How can a binder grip a surface crowded with acidic side chains, which are costly to take out of water? That is the problem posed by this site on an archaeal PIN domain-containing protein, where aspartates and glutamates lie among small polar, aromatic and aliphatic residues. The binder is a nanobody. All structures and binding outcomes here are computed predictions, not laboratory measurements.

Target sequence: MQNTQNIYIDTCFFQGYLWGKSDEKENAKDILSKIESNVRNNPEINVKIPFIVVGELINNLIRENFEQGVREEIMYKFFERLKDLKADIIPPNKCCYAKAKLLIERDRYLVEHAPTDTLIVSCALCDMDSAFLLTEDSLLLVSYSLKEIERAMREAGKRNRQLKITNEF

Starting nanobody: EVQLQESGGGLVQAGGSLRLSCAASGRIDSDFAMGWFRQAPGKEREFVAEINLGNDSTYYADSVKGRFTISRDNAKNTVYLQMNSLKPEDTAVYYCAALRLPRPHKLYWGQGTQVTVSS

Backbone model:
Amino acid sequence: MQNTQNIYIDTCFFQGYLWGKSDEKENAKDILSKIESNVRNNPEINVKIPFIVVGELINNLIRENFEQGVREEIMYKFFERLKDLKADIIPPNKCCYAKAKLLIERDRYLVEHAPTDTLIVSCALCDMDSAFLLTEDSLLLVSYSLKEIERAMREAGKRNRQLKITNEF
Amino acid sequence: EVQLQESGGGLVQAGGSLRLSCAASGRIDSDFAMGWFRQAPGKEREFVAEINLGNDSTYYADSVKGRFTISRDNAKNTVYLQMNSLKPEDTAVYYCAALRLPRPHKLYWGQGTQVTVSS
């Protein structure tokens, strides 16, 4: 029986938590709190953050028009939240590149509009024990090609569990 | 918050033409792309064509390049799909779509209009 469950979290949830509008922030806060509780109570549940998510968050933060000192406060809050989640920051590997290439061929619309998200989901697909990718992005949530690639990987023995791409936890 | 209404579907003989229209209302602006997907019976919904409302750049699926043209009315949020040299393989429900381009992406759908190409 497989016990390991890895939870991947997209940039939008951190962004919502850190500087989202009130309903975005409250939703992200609720989801992150549920994840933190699960990690604390279950050693088999882990949080994984693709390195690309950190880079994207920093880029988006720099582009926001914040008063002096606010960006530093946000970054402090972000890393404190990663610490609370016991998050592991994951570099890409060659499997990630192979899945990104396959998505270019199979869901060019996703790749055209969401190249960063393509890389993020590719990292999650290549983790045999990923159980969730949390995202608000409609292009990830509705992609049939992602579901078919995930299923083919499971049928080929390259995944230990089904990956749920979702905006709920 | 964005509503989409398609029109112009129907029955046409192979080699013929149809023009689809999609009117958008609600909170839609230059941060959106509008376009068309289609779904044949028993198949997944697939991308057809799209136009960026901010810069008018266009993008087409390979299967329709040279036969289909997407355009818009420059004064309003209405897009058109001119479908020429229609083939029986083009038979599908055609859905208008609007994509909010800033992340997180939000994709809005119309209710669809049937296009049937007889041989």

Numbering runs sequentially along each chain, not by an antibody scheme. Initially, the binder's framework residues F37 and F47 lie against target Y109, and its E44 against target Y144, while CDR2 and CDR3 supply the other main contacts. Each mutant is compared with the parent sequence, meaning the best design so far.

In which direction does P104→S move binding? Predicted binding deteriorates sharply. This CDR3 proline rests against target E136, and the serine mutant has no reliable bound structure. Proline's ring restricts the backbone, so it may hold the loop in a shape that fits the site.

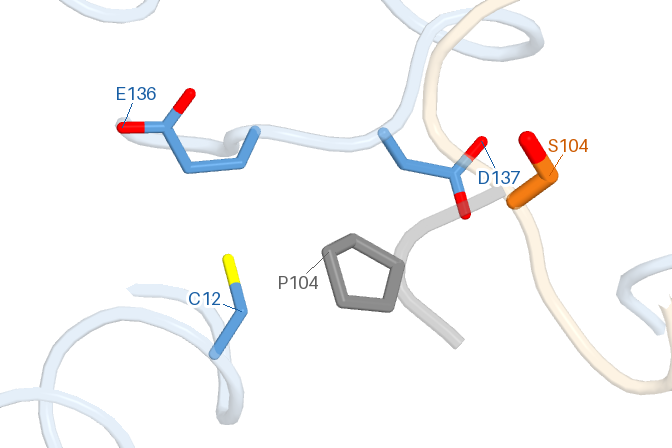
P104→S is overlaid on the parent's pose near target C12, E136 and D137, with the old side chain gray, the new orange and target residues blue. In every panel, a dashed line is a polar contact in that particular model; only those that persist from model to model count as bonds in the text.

Imagine changing only L107→Y: how does affinity compare? It is predicted to be much lower. In CDR3, L107 hydrogen-bonds to target S138 through its backbone. Tyrosine could make that bond too, yet the mutant cannot be placed confidently, suggesting that the larger side chain is hard to accommodate.

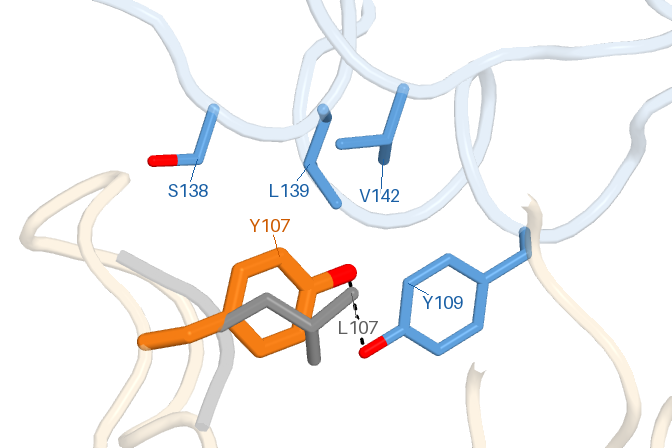
L107→Y is shown with target Y109, S138, L139 and V142.

Does Y59→G/R103→Y impair binding? No, it improves predicted binding, and this mutant becomes the parent sequence. In CDR2, Y59 only grazes target R108, Y109 and E112, and glycine makes no lasting contact. In CDR3, R103 gives up salt bridges to target D10, E56 and D117, while tyrosine packs against target T11 and C12 and hydrogen-bonds to the C12 backbone. Binder P104 also gains contact with target D137. Packing may repay the cost of shedding water better than charge pairing does here, but neither mutation can be credited alone.

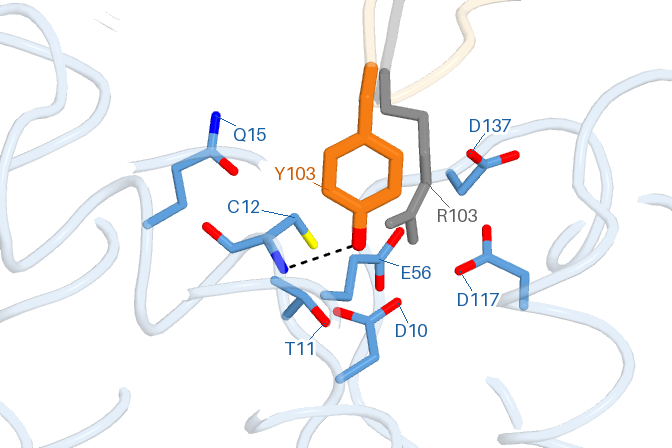
R103→Y is shown with target D10, T11, C12, E56 and D117.

Does H105→L improve binding? No, it makes modelled binding far worse, with no dependable pose. H105 in CDR3 lies against target A114, D137 and L139. Its side chain hydrogen-bonds to target D137 and the H113 backbone, and its own backbone bonds to D137 and S138. Leucine lacks the ring nitrogens that probably secure this network.

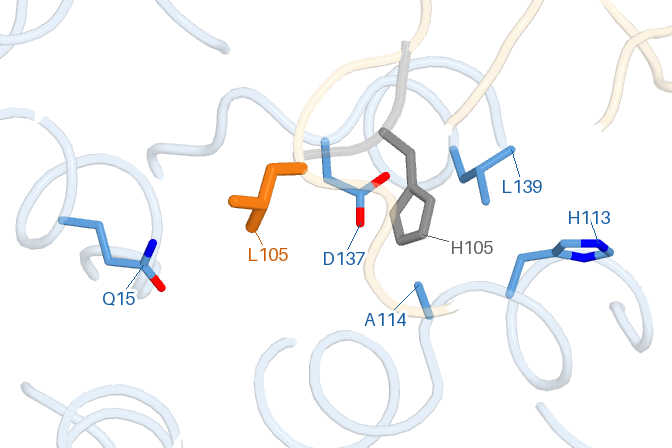
H105→L is shown with target H113, A114, D137 and L139.

Which way does L107→Y shift binding in the current parent sequence? Computed binding again deteriorates greatly. Leucine's backbone bonds to target S138, whereas the mutant has no convincing placement. The mutations at binder positions 59 and 103 have not made tyrosine acceptable here.

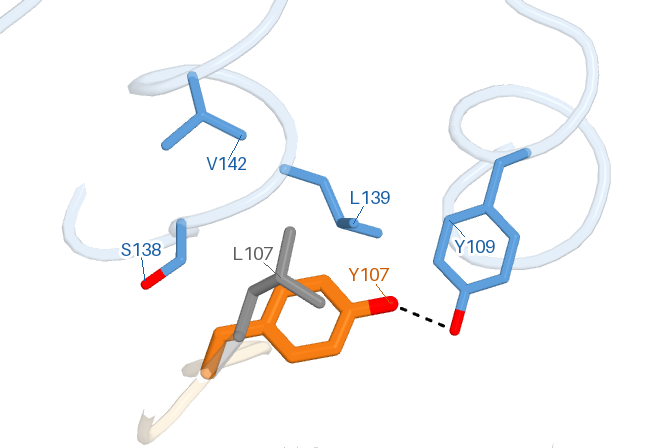
L107→Y appears beside target Y109, S138, L139 and V142.

Suppose the only difference is Y103→L: how does affinity compare? Expected affinity is lower. Leucine loses the packing against target T11 and C12 and the bond to the C12 backbone, merely brushing Q15, E56, N60, D117 and D137. Binder P104 also loses its packing against target D137. Hydrophobicity alone seems insufficient in such polar surroundings.

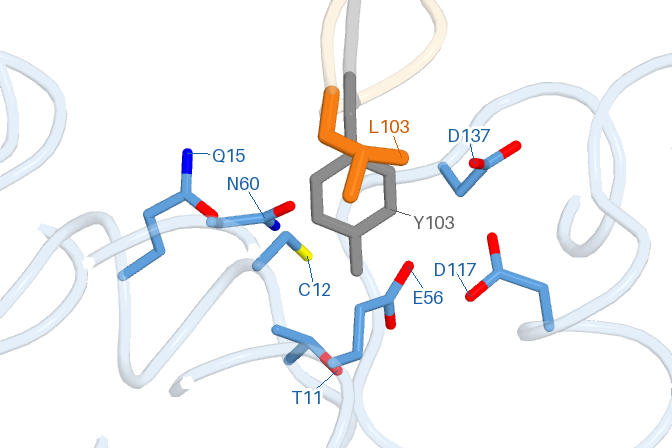
Y103→L is shown with target T11, C12, Q15, E56 and N60.

Does Y103→W/H105→N impair binding? Yes, predicted binding is impaired. Tryptophan still packs against target T11 and C12, but hydrogen-bonds to D117 instead of the C12 backbone. Binder N105 keeps its backbone bonds and its packing against target D137 and L139, but loses the A114 contact and histidine's side-chain hydrogen bonds. Either mutation could be responsible.

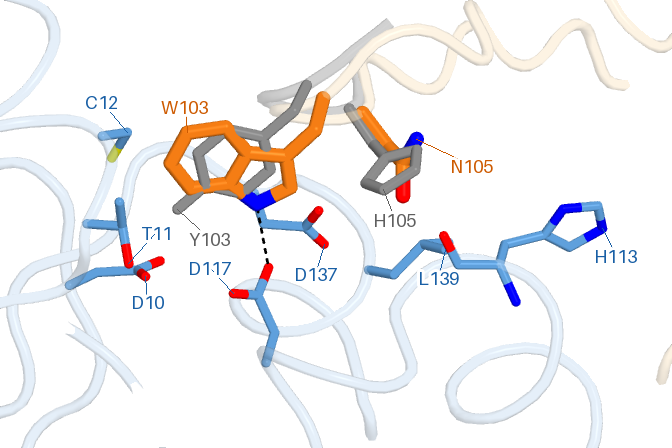
Y103→W/H105→N is shown with target T11, C12, H113, D117 and D137.

Does P104→V improve binding? No, it makes computed binding worse. Valine retains proline's contacts with target C12 and E136 but not D137, and binder Y103 loses its hold on target T11 and C12. Proline apparently helps to position its neighbour.

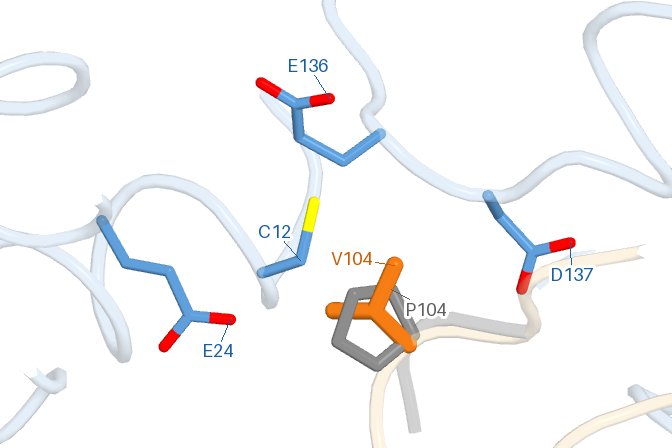
P104→V is shown with target C12, E24, E136 and D137.

In which direction does P104→M take binding? Predicted binding deteriorates severely. Proline touches target C12, E136 and D137, while the methionine mutant yields no trustworthy complex. A flexible hydrophobic chain probably cannot replace the compact ring.

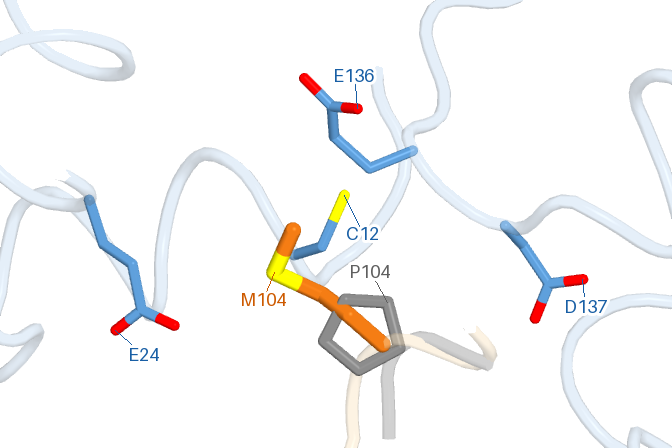
P104→M is shown with target C12, E24, E136 and D137.

Picture the parent sequence with Y103→F/L107→W: how does affinity compare? Modelled affinity is much lower, and the pose is uncertain. Phenylalanine lacks the hydroxyl that presumably bonds to the target's C12 backbone, and tryptophan adds bulk where the binder's backbone meets target S138. The L107→Y results cast suspicion on that bulk, but the two effects cannot be separated.

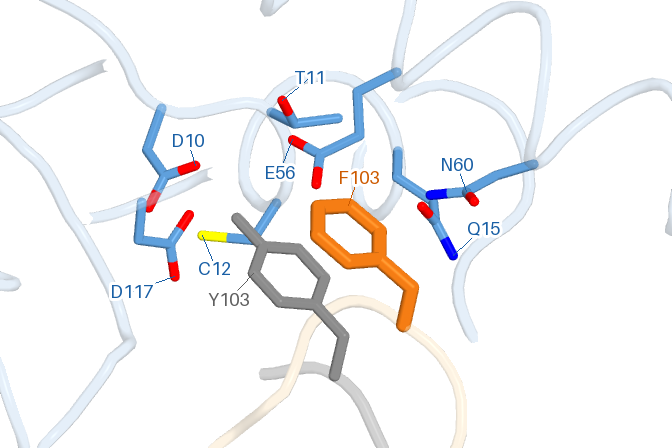
Y103→F is shown with target D10, T11, C12 and Q15.

Does G59→W impair binding? No, predicted binding improves, and the mutation is carried forward. Where glycine has no stable contact, tryptophan lies against target Y109 and E112. Its broad ring seems to cover enough of this helix to outweigh the loss of a salt bridge between binder D62 and target R108.

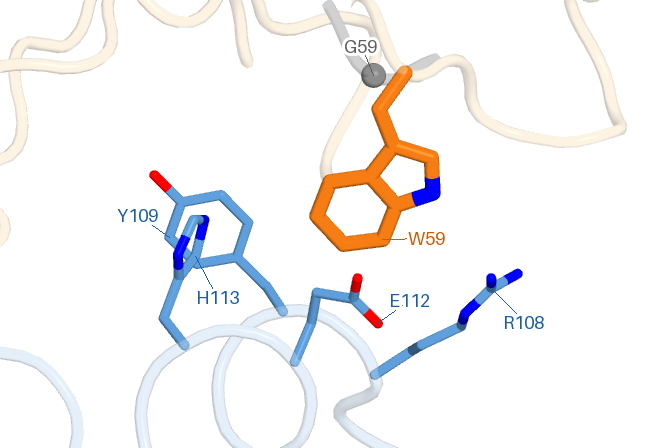
G59→W is shown with target R108, Y109, E112 and H113.

Does W59→Y improve binding? No, restoring the original residue makes modelled binding worse. Packing against target Y109 and E112 gives way to glancing contact with R108 and Y109, suggesting that a single ring covers this patch less well.

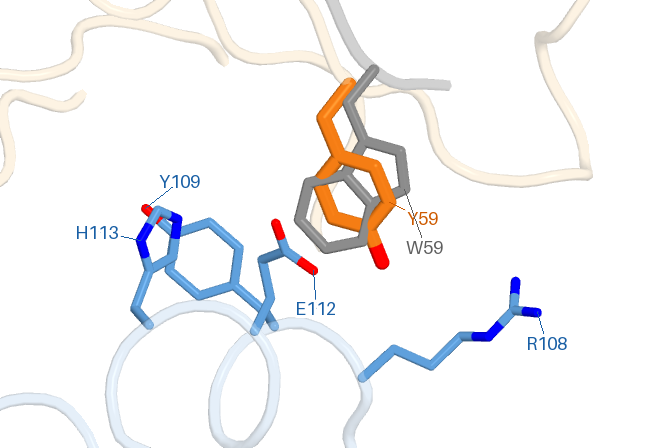
W59→Y is shown with target R108, Y109, E112 and H113.

Which way does binding go with L99→E? It is predicted to deteriorate steeply, with no reliable pose. L99 in CDR3 nestles against target Y109, H113 and L139. Glutamate would probably bury a charge in this largely nonpolar patch of an already acidic site.

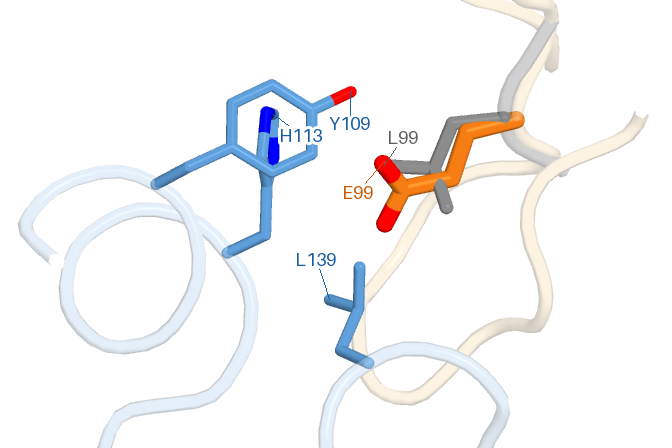
L99→E is overlaid on the parent's pose near target Y109, H113 and L139.

Imagine a mutant differing only by E50→D/L101→I: how does its affinity compare? Computed affinity is far lower. In CDR2, E50 hydrogen-bonds to target Y109 and H113 and packs against Y109, whereas the shorter aspartate keeps only the H113 bond. In CDR3, L101 skims target H113, and isoleucine has no persistent contact. Binder P104 also loses its packing against target D137. Lost reach at position 50 is a plausible cause, though it is not tested alone.

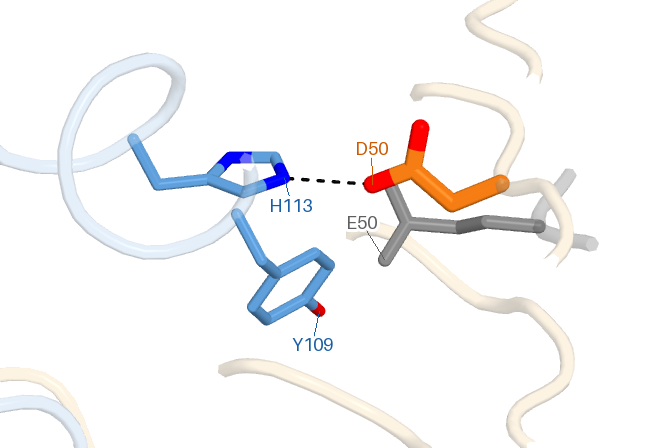
E50→D is shown with target Y109 and H113.

Does P104→L impair binding? Yes, predicted binding is badly impaired. Leucine keeps contact with target C12 and E136 but not D137. Binder Y103 gains contact with target N60, while losing its T11 packing and its hydrogen bonds to D10 and the C12 backbone. As with valine, the disturbance appears to spread along the loop.

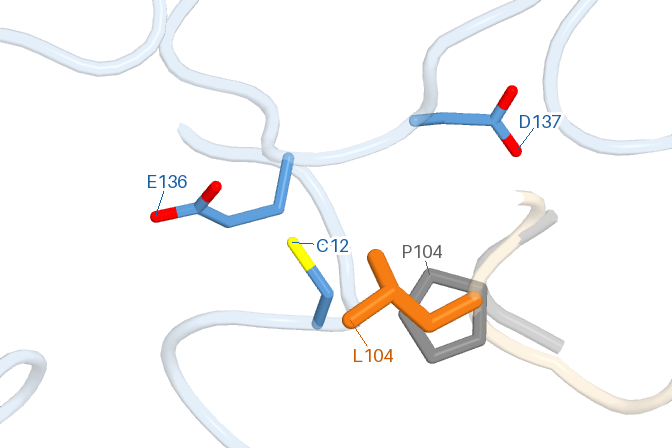
P104→L is shown with target C12, E136 and D137.

Does Y103→N improve binding? No, expected binding is much worse, and no credible pose emerges. Asparagine can form hydrogen bonds, but is probably too short to reproduce tyrosine's bonds to target D10 and C12 or its packing against T11 and C12.

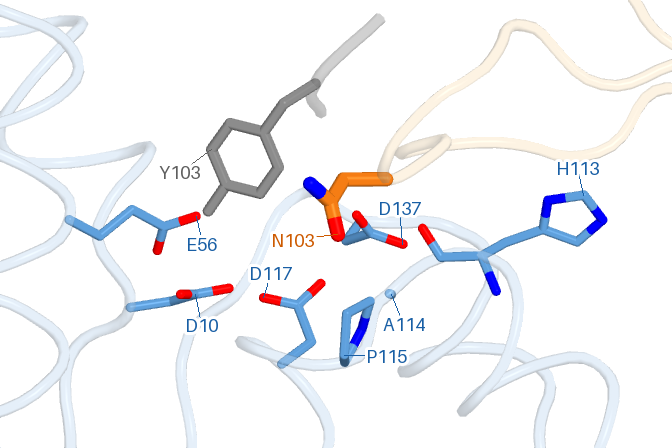
Y103→N is overlaid on the parent's pose near target D10, E56, D117 and D137.

In which direction does P102→R move binding? Predicted binding improves, and this mutant becomes the parent sequence. Neither residue at this CDR3 position touches the target consistently, so contacts do not explain the gain. Longer-range attraction to the acidic surface or a change in loop flexibility might contribute.

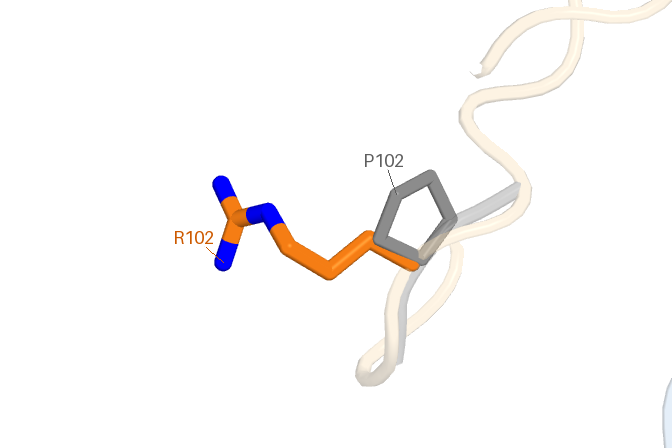
P102→R is shown with no target residue close enough to draw.

Suppose this parent sequence receives only W59→Y: how does affinity compare? Modelled affinity is lower. Tryptophan now lies against target R108, Y109 and E112, and tyrosine retains only E112. Binder D62 regains its salt bridge to target R108, which again seems worth less than broad packing.

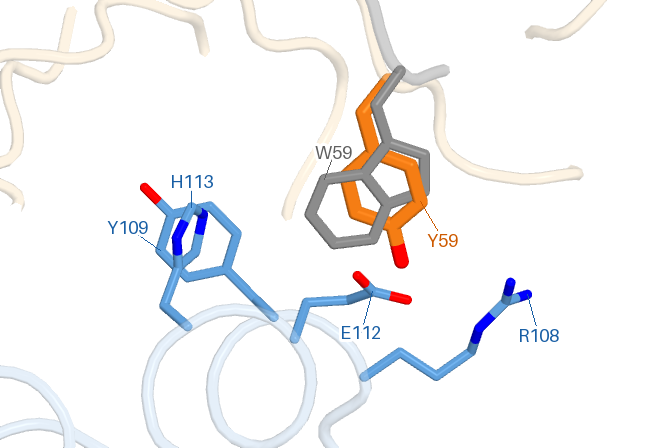
W59→Y appears beside target R108, Y109, E112 and H113.

The best design overall carries Y59→W/P102→R/R103→Y. It is predicted to bind far better than the starting nanobody, with moderate confidence in the modelled interface.

Final sequence: EVQLQESGGGLVQAGGSLRLSCAASGRIDSDFAMGWFRQAPGKEREFVAEINLGNDSTWYADSVKGRFTISRDNAKNTVYLQMNSLKPEDTAVYYCAALRLRYPHKLYWGQGTQVTVSS

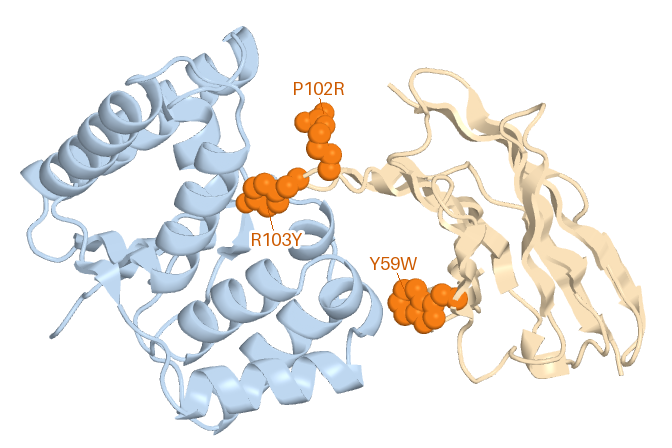
The final complex shows the target in pale blue and the binder in pale orange, with side chains that differ from the start as orange spheres.

The predictions favor a binder that surrounds target Y109 with aromatic and nonpolar side chains: F37, F47, L99 and a broad tryptophan at 59. Binder E50 adds the reach to hydrogen-bond to both target Y109 and H113. In CDR3, they favor tyrosine at 103 for packing combined with hydrogen bonding, proline at 104 apparently for loop shape, histidine at 105 for its polar network, and leucine at 107, where the backbone meets target S138. Arginine is preferred to proline at 102 despite making no steady contact, and binder K106 forms a salt bridge with target E136 in the final model.

They disfavor an acidic residue at binder position 99, large aromatics at 107, leucine or asparagine at 103, leucine at 105, and every replacement tried for P104. Acidic as this site is, the favored interface relies mostly on close packing and well-placed hydrogen bonds.